User: The target is a pentapeptide repeat-containing protein from Clostridioides mangenotii: MVKLINIDKPKISEVLTEIENIYDQLVIDNKIECSLVEDKIIEGLDNLKLSFDSCIFKNVVFIDCDLKKLDLLDVVFENCDFSNCIFSDSSIYRVEFKNCKLLGTRFDDSFFKNVVFENSMARFSNFSYSKFSGLNLIQSDFSEAIFQEVKNEKFALDQVELNRAIFTGTKLKNLDLSSSNAEDMEVRIEDIRGVKCSVAQALDFTKLMGIKIK

The starting minibinder, 67 residues long, is: MTEEEIREVLEMADDLELEGKSIDEAFEIVYRYFEEKKGRPLTDEEYYQLYRVFAVRWYGVRRKLEE

Structure prediction before any mutation:
Amino acid sequence: MVKLINIDKPKISEVLTEIENIYDQLVIDNKIECSLVEDKIIEGLDNLKLSFDSCIFKNVVFIDCDLKKLDLLDVVFENCDFSNCIFSDSSIYRVEFKNCKLLGTRFDDSFFKNVVFENSMARFSNFSYSKFSGLNLIQSDFSEAIFQEVKNEKFALDQVELNRAIFTGTKLKNLDLSSSNAEDMEVRIEDIRGVKCSVAQALDFTKLMGIKIK
Amino acid sequence: MTEEEIREVLEMADDLELEGKSIDEAFEIVYRYFEEKKGRPLTDEEYYQLYRVFAVRWYGVRRKLEE
């Protein structure tokens, strides 16, 4: 069993306002709080420094959204689609992504604390230069995703697809890959010190030393 | 992607970073270059593979500049 990071769950208000048109609320101060957004298609949202606080998004599709410097605090995304969306330079604190599609989604230069991605499809996603201070990836597909130059303080995986994912420049100390598919994962030899893996995975890593397996 | 296409992407990424482009501006230029060469919009798979090669180099240049 791979041990997960102990994280705090989102603290969602007991009373939530149902939102019909998210753009109406953004006119005033770039903030959505204590709200439920359900069964919506949100297109072309490009507000800088937008803030979501104590919100639930269910069955929401985000199309062509560029939300740099997004501030997420106490948010649940359930069955949402963020494919190709941009959340660069964002702060993500006590957030859940459950059953989400994040194909090609960009989270570069972002901060993650008390966050979980569960049952999600995130091929080609980008987390470069992010900091993981409490992140769990669970039963999700991050194949071909980019985790280059991540500051890894608290990060765990359980049953994750990481085929051909890129971890160059990210220290993997204490990360347990044994329940996950790490085939063809790109790493630098200096960054795998202290990684936990299966015997088969360890054999794959010997190639970094120029060892040829026959 | 061919080795020549990869080399082109890497060179473009280096040049555009030195020109002071944002990553978004730079990748738009790279995408349009390859779109024009192919004479059609890139498929989703082609787009994601192109971005992946570009982004890995872009952040590699950023590290060198910070040193």

Where do they meet?

Expert: The binder's third helix lies across target loops, with a contribution from its second helix. The target offers hydrophobic and aromatic side chains, including Leu103, Phe124, Tyr129, Ile146 and Ile166, among charged ones such as Arg106, Asp108 and Glu144. All structures and binding changes described here are computed predictions, not measurements.

User: What does R52M+A55E do?

Expert: In helix 3, binder Arg52 rests against target Phe124, Glu144, Ile146 and Ile166 and hydrogen-bonds to the backbones of Glu144 and Arg164. Binder Ala55 grazes target Asn126, Ile146 and Gln148. The mutant scores below the starting design, which remains the parent. It has no reliable pose, but removing a positive charge and adding a negative one near target Glu144 may be unfavorable.

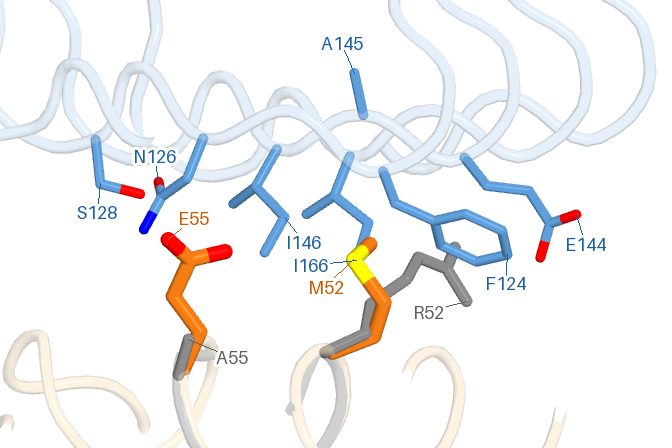
R52M+A55E laid onto the parent's pose near target Phe124, Glu144 and Ile146, with old side chains gray, new ones orange and target residues blue. Dashes in these pictures mark polar contacts in a single prediction; the discussion ignores those that don't recur across predictions.

User: How about D44E+Y48L?

Expert: Earlier in helix 3, Asp44 has no steady contact, while Tyr48 hydrogen-bonds to target Asn84 and covers Leu103, Gly104 and Phe124. This pair is expected to enhance affinity, and the mutant becomes the parent. Binder Leu48 keeps target Leu103 and Phe124, and Glu44 also reaches Leu103. Leucine plausibly suits this greasy patch, though either change could be responsible.

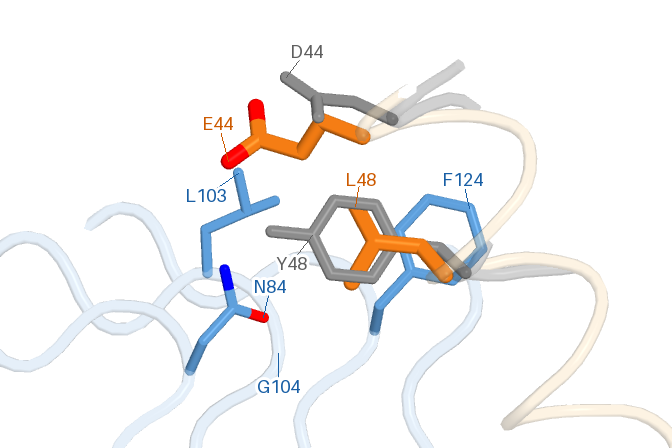
D44E+Y48L with target Asn84, Leu103, Gly104 and Phe124.

User: And L10Q+R52K?

Expert: Leu10, in helix 1, has no stable target partner; Arg52 lies between target Glu144 and the hydrophobic side chains beside it. The mutant scores above the parent, so both changes are kept. Binder Gln10 stays off the interface, while Lys52 retains the packing and the bond to target Arg164's backbone, and forms a salt bridge with Glu144. That charge pairing is a likely explanation, but R52K is not tested alone.

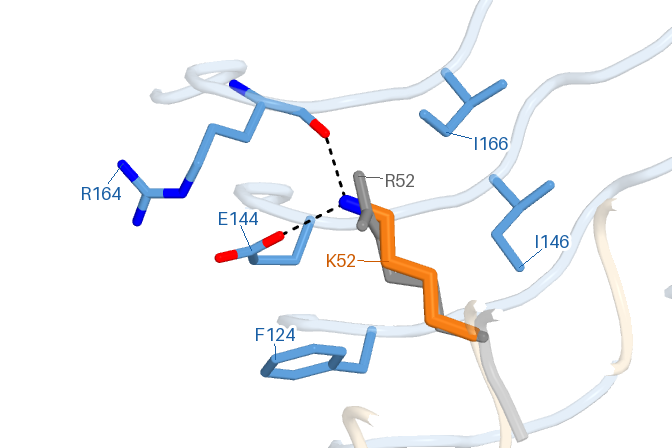
R52K among target Phe124, Glu144, Ile146, Arg164 and Ile166.

User: What happens with Y47T+R62F?

Expert: In the parent's third helix, Tyr47 hydrogen-bonds to target Arg106, and Arg62 forms a salt bridge with target Asp109 while leaning on Tyr129. By the model, this mutant is less likely to bind. Neither new residue holds a contact, and binder Arg63 loses its backbone bond to target Tyr129. A new bond from binder Tyr51 to target Arg106 apparently does not compensate.

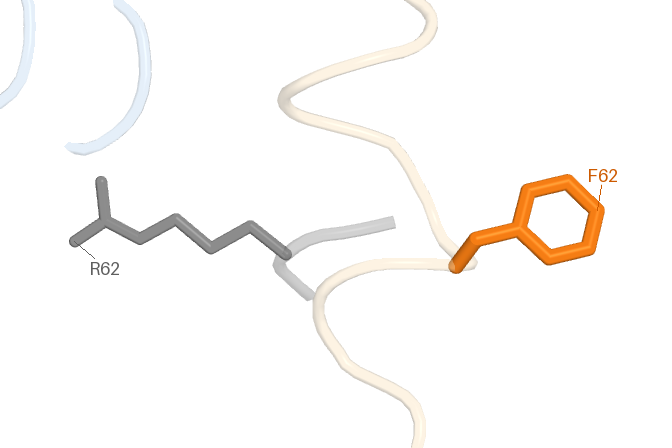
R62F with the old binder laid onto the new pose, where no target residue is near enough to draw.

User: What about Y59I alone?

Expert: Binder Tyr59, in helix 3, hydrogen-bonds to target Asp108, nestles against Ser128 and Tyr129, and makes a backbone hydrogen bond to Tyr129. The change is expected to reduce affinity sharply. No dependable pose emerges; isoleucine presumably cannot replace the ring's reach or the hydroxyl's bond.

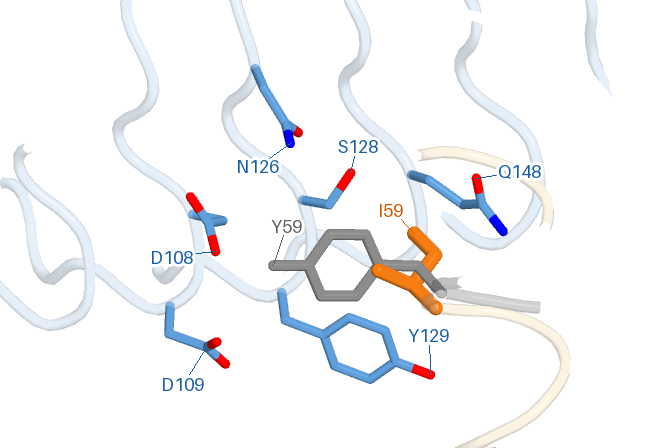
Y59I laid onto the parent's pose beside target Asp108, Ser128 and Tyr129.

User: And Y59W?

Expert: This replaces the same tyrosine, bonded to target Asp108, with a larger aromatic residue. The mutant scores far below the parent. Its placement is again uncertain, suggesting that aromatic character is insufficient and that tyrosine's size and hydroxyl matter.

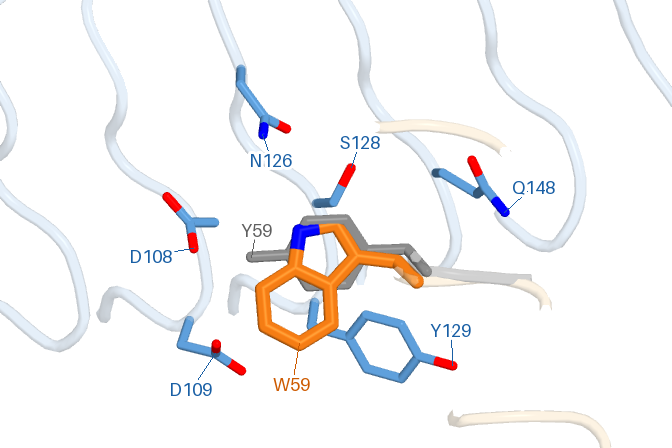
Y59W laid onto the parent's pose near target Asp108, Tyr129 and Gln148.

User: What does G60A do?

Expert: Gly60, next along helix 3, only brushes target Gln148. The mutant is expected to be a stronger binder and takes over as parent. Ala60 itself makes no closer contact, but binder Val56 and Tyr59 now lie against target Gln148. Tyr59 also gains a hydrogen bond to target Asn126 while losing its backbone bond to Tyr129. Alanine favors helices more than glycine does, so it may steady this turn and seat its neighbors.

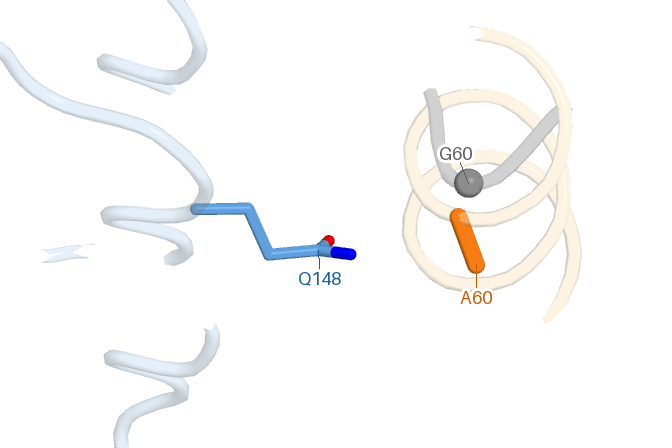
G60A next to target Gln148.

User: How does D24E+F27D fare?

Expert: Both sit in helix 2. Asp24 forms salt bridges with target Lys68 and Arg106, close to the like-charged target Asp66, and Phe27 skims Arg106. Together the changes are expected to reduce affinity. Binder Glu24 keeps only the Lys68 bridge, Asp27 pairs with target Arg106, and binder Tyr59 loses its bond to target Asn126. The Arg106 bridge merely changes hands, and losing phenylalanine might disturb the binder's own packing.

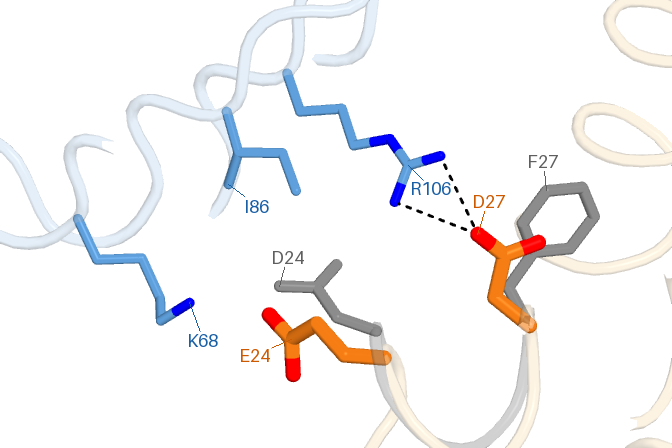
D24E+F27D with target Lys68, Ile86 and Arg106.

User: What about D15K+R63K?

Expert: Asp15, in helix 1, makes no lasting contact. Arg63, in helix 3, pairs with target Glu149 and has a backbone bond to Tyr129, but lies near the positive target Arg188. The model finds this mutant more likely to bind, and both changes carry forward. Binder Lys63 keeps the favorable contacts without approaching Arg188, and binder Glu66 now meets target Tyr129. Less repulsion may explain the gain, although Lys15, still off the interface, could contribute.

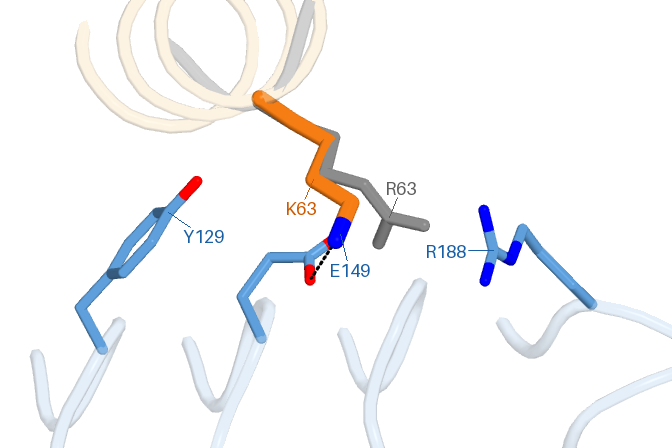
R63K with target Tyr129, Glu149 and Arg188.

User: And F27W+K52H?

Expert: Binder Phe27 lightly touches target Arg106, while Lys52 supplies the salt bridge to target Glu144. A much weaker binder is expected. Trp27 has no steady contact; His52 keeps the hydrophobic neighbors and bonds to Glu144's backbone, but the bridge is gone. Binder Tyr51 replaces Tyr47 in bonding to target Arg106, and binder Gln49 and Val56 lose some packing. Histidine is mostly uncharged, so this fits a need for positive charge at 52, without clearing Trp27.

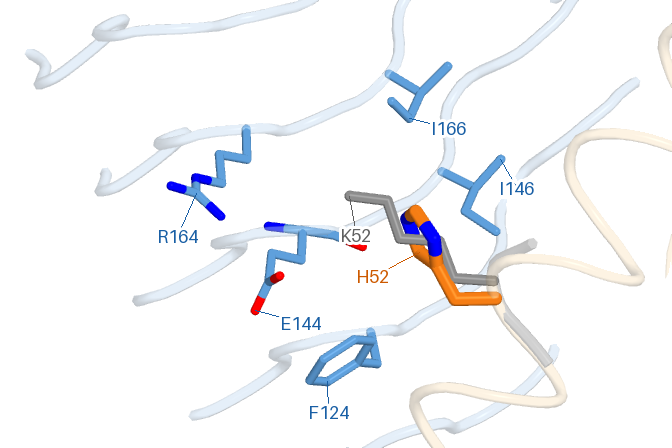
K52H among target Phe124, Glu144, Ile146 and Ile166.

User: What comes of D24T+Q49M?

Expert: Binder Asp24 bridges to target Lys68 and Arg106 and, in this parent, touches Ile86. Gln49, in helix 3, lies on target Phe124. The mutant scores about level with the parent, which is retained. Thr24 hydrogen-bonds to target Lys68, and Met49 stays on Phe124. Relief from repulsion by target Asp66 may offset the lost salt bridges.

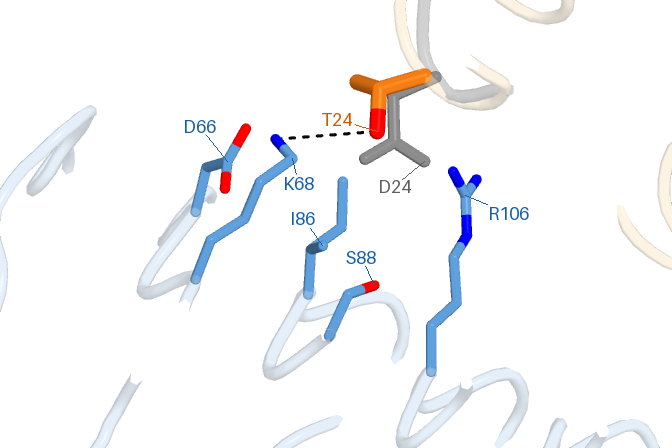
D24T near target Asp66, Lys68, Ile86 and Arg106.

User: How about E45W+L48D?

Expert: In helix 3, Glu45 forms a salt bridge with target Arg123, and Leu48 covers target Leu103 and Phe124. A large reduction in affinity is expected. Trp45 finds no stable partner, Asp48 retains only Phe124, and binder Tyr59 loses packing against target Asn126 and Gln148. Breaking the bridge and putting a charge on a hydrophobic patch could both be costly.

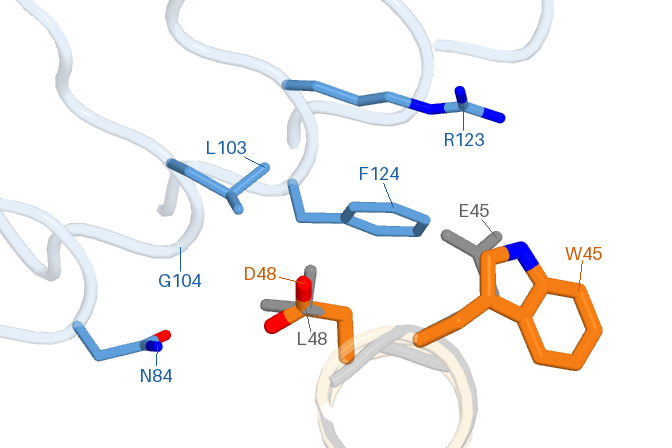
E45W+L48D with target Leu103, Arg123 and Phe124.

User: And L48P+E66R?

Expert: Leu48 sits on that same patch, and binder Glu66, at the end of helix 3, touches target Tyr129. This mutant is far less likely to bind, by the model. Pro48 contacts target Asn84, Leu103, Gly104 and Phe124, and binder Glu44 and Tyr47 gain contacts nearby. However, Arg66 disengages, and binder Tyr47, Val56 and Tyr59 give up other interactions. Proline probably distorts the helix, though its effect is not isolated.

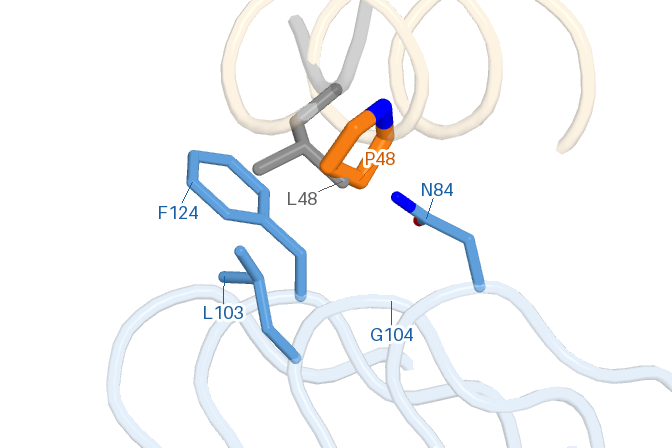
L48P with target Asn84, Leu103, Gly104 and Phe124.

User: What does Y51Q+Y59L do?

Expert: Both helix 3 tyrosines hydrogen-bond to target Asn126. Tyr51 also lies against target Arg106, and Tyr59 bonds to target Asp108. The mutant scores well below the parent, a large drop. There is no trustworthy pose to inspect. The result agrees with the other Tyr59 replacements, leaving Tyr51's share unknown.

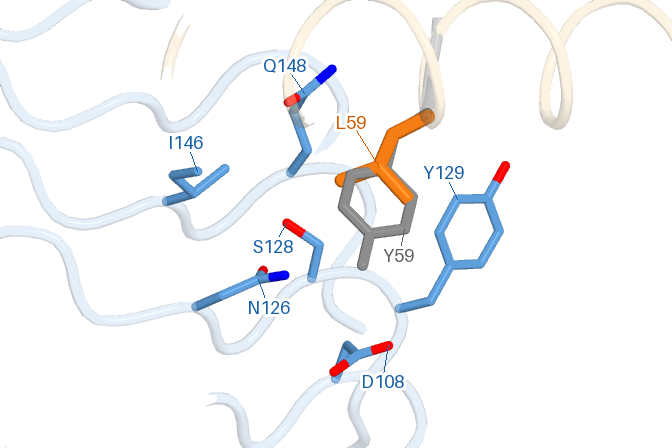
Y59L laid onto the parent's pose near target Asp108, Asn126 and Tyr129.

User: What about Y47N+R62Q?

Expert: Binder Tyr47 bonds to target Arg106, and Arg62 engages target Asp109 and Tyr129. This is expected to be a weaker binder than the parent. Asn47 just grazes target Asn84, while Gln62 keeps Tyr129 without the salt bridge. As with Y47T+R62F, the lost polar links are the likely cost, but the positions cannot be separated.

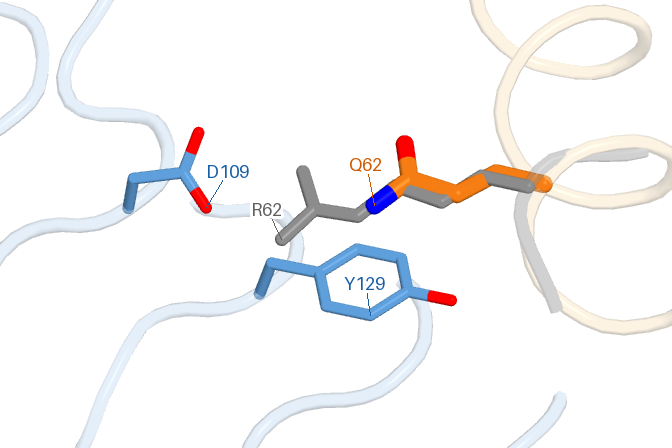
R62Q beside target Asp109 and Tyr129.

User: Which design comes out best overall?

Expert: The current parent, L10Q+D15K+D44E+Y48L+R52K+G60A+R63K, scores far above the start and has a confidently predicted interface. Its sequence is: MTEEEIREVQEMADKLELEGKSIDEAFEIVYRYFEEKKGRPLTEEEYLQLYKVFAVRWYAVRKKLEE

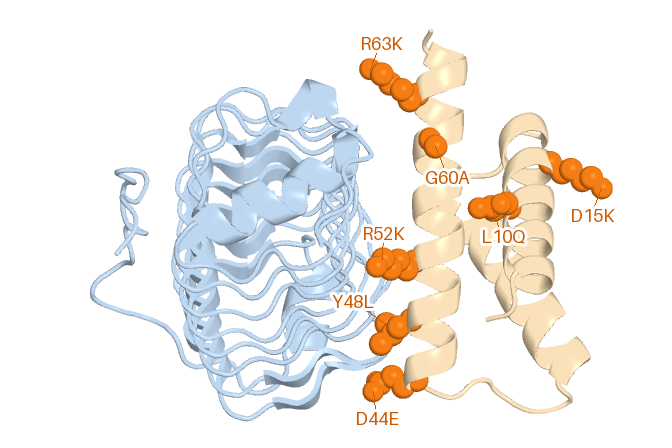
The whole final complex, with the target pale blue, the binder pale orange and side chains that differ from the start as orange spheres.

User: What does this target want from a binder?

Expert: The predictions favor an unbroken third helix. The clearest evidence, from single changes, supports tyrosine at 59, facing target Asp108 and Asn126, and alanine over glycine at 60.

Paired changes suggest leucine at 48 for target Leu103 and Phe124, lysine at 52 to cross hydrophobic surface and meet target Glu144, and lysine at 63 for target Glu149. They also support keeping binder Glu45, Tyr47 and Arg62, opposite target Arg123, Arg106 and Asp109 respectively. Binder Tyr51 and Val56 fill out the modelled interface, while position 24 seems more tolerant.

The predictions argue against replacing Tyr59, even with tryptophan, removing the positive charge at 52 or 62, or placing aspartate or proline at 48.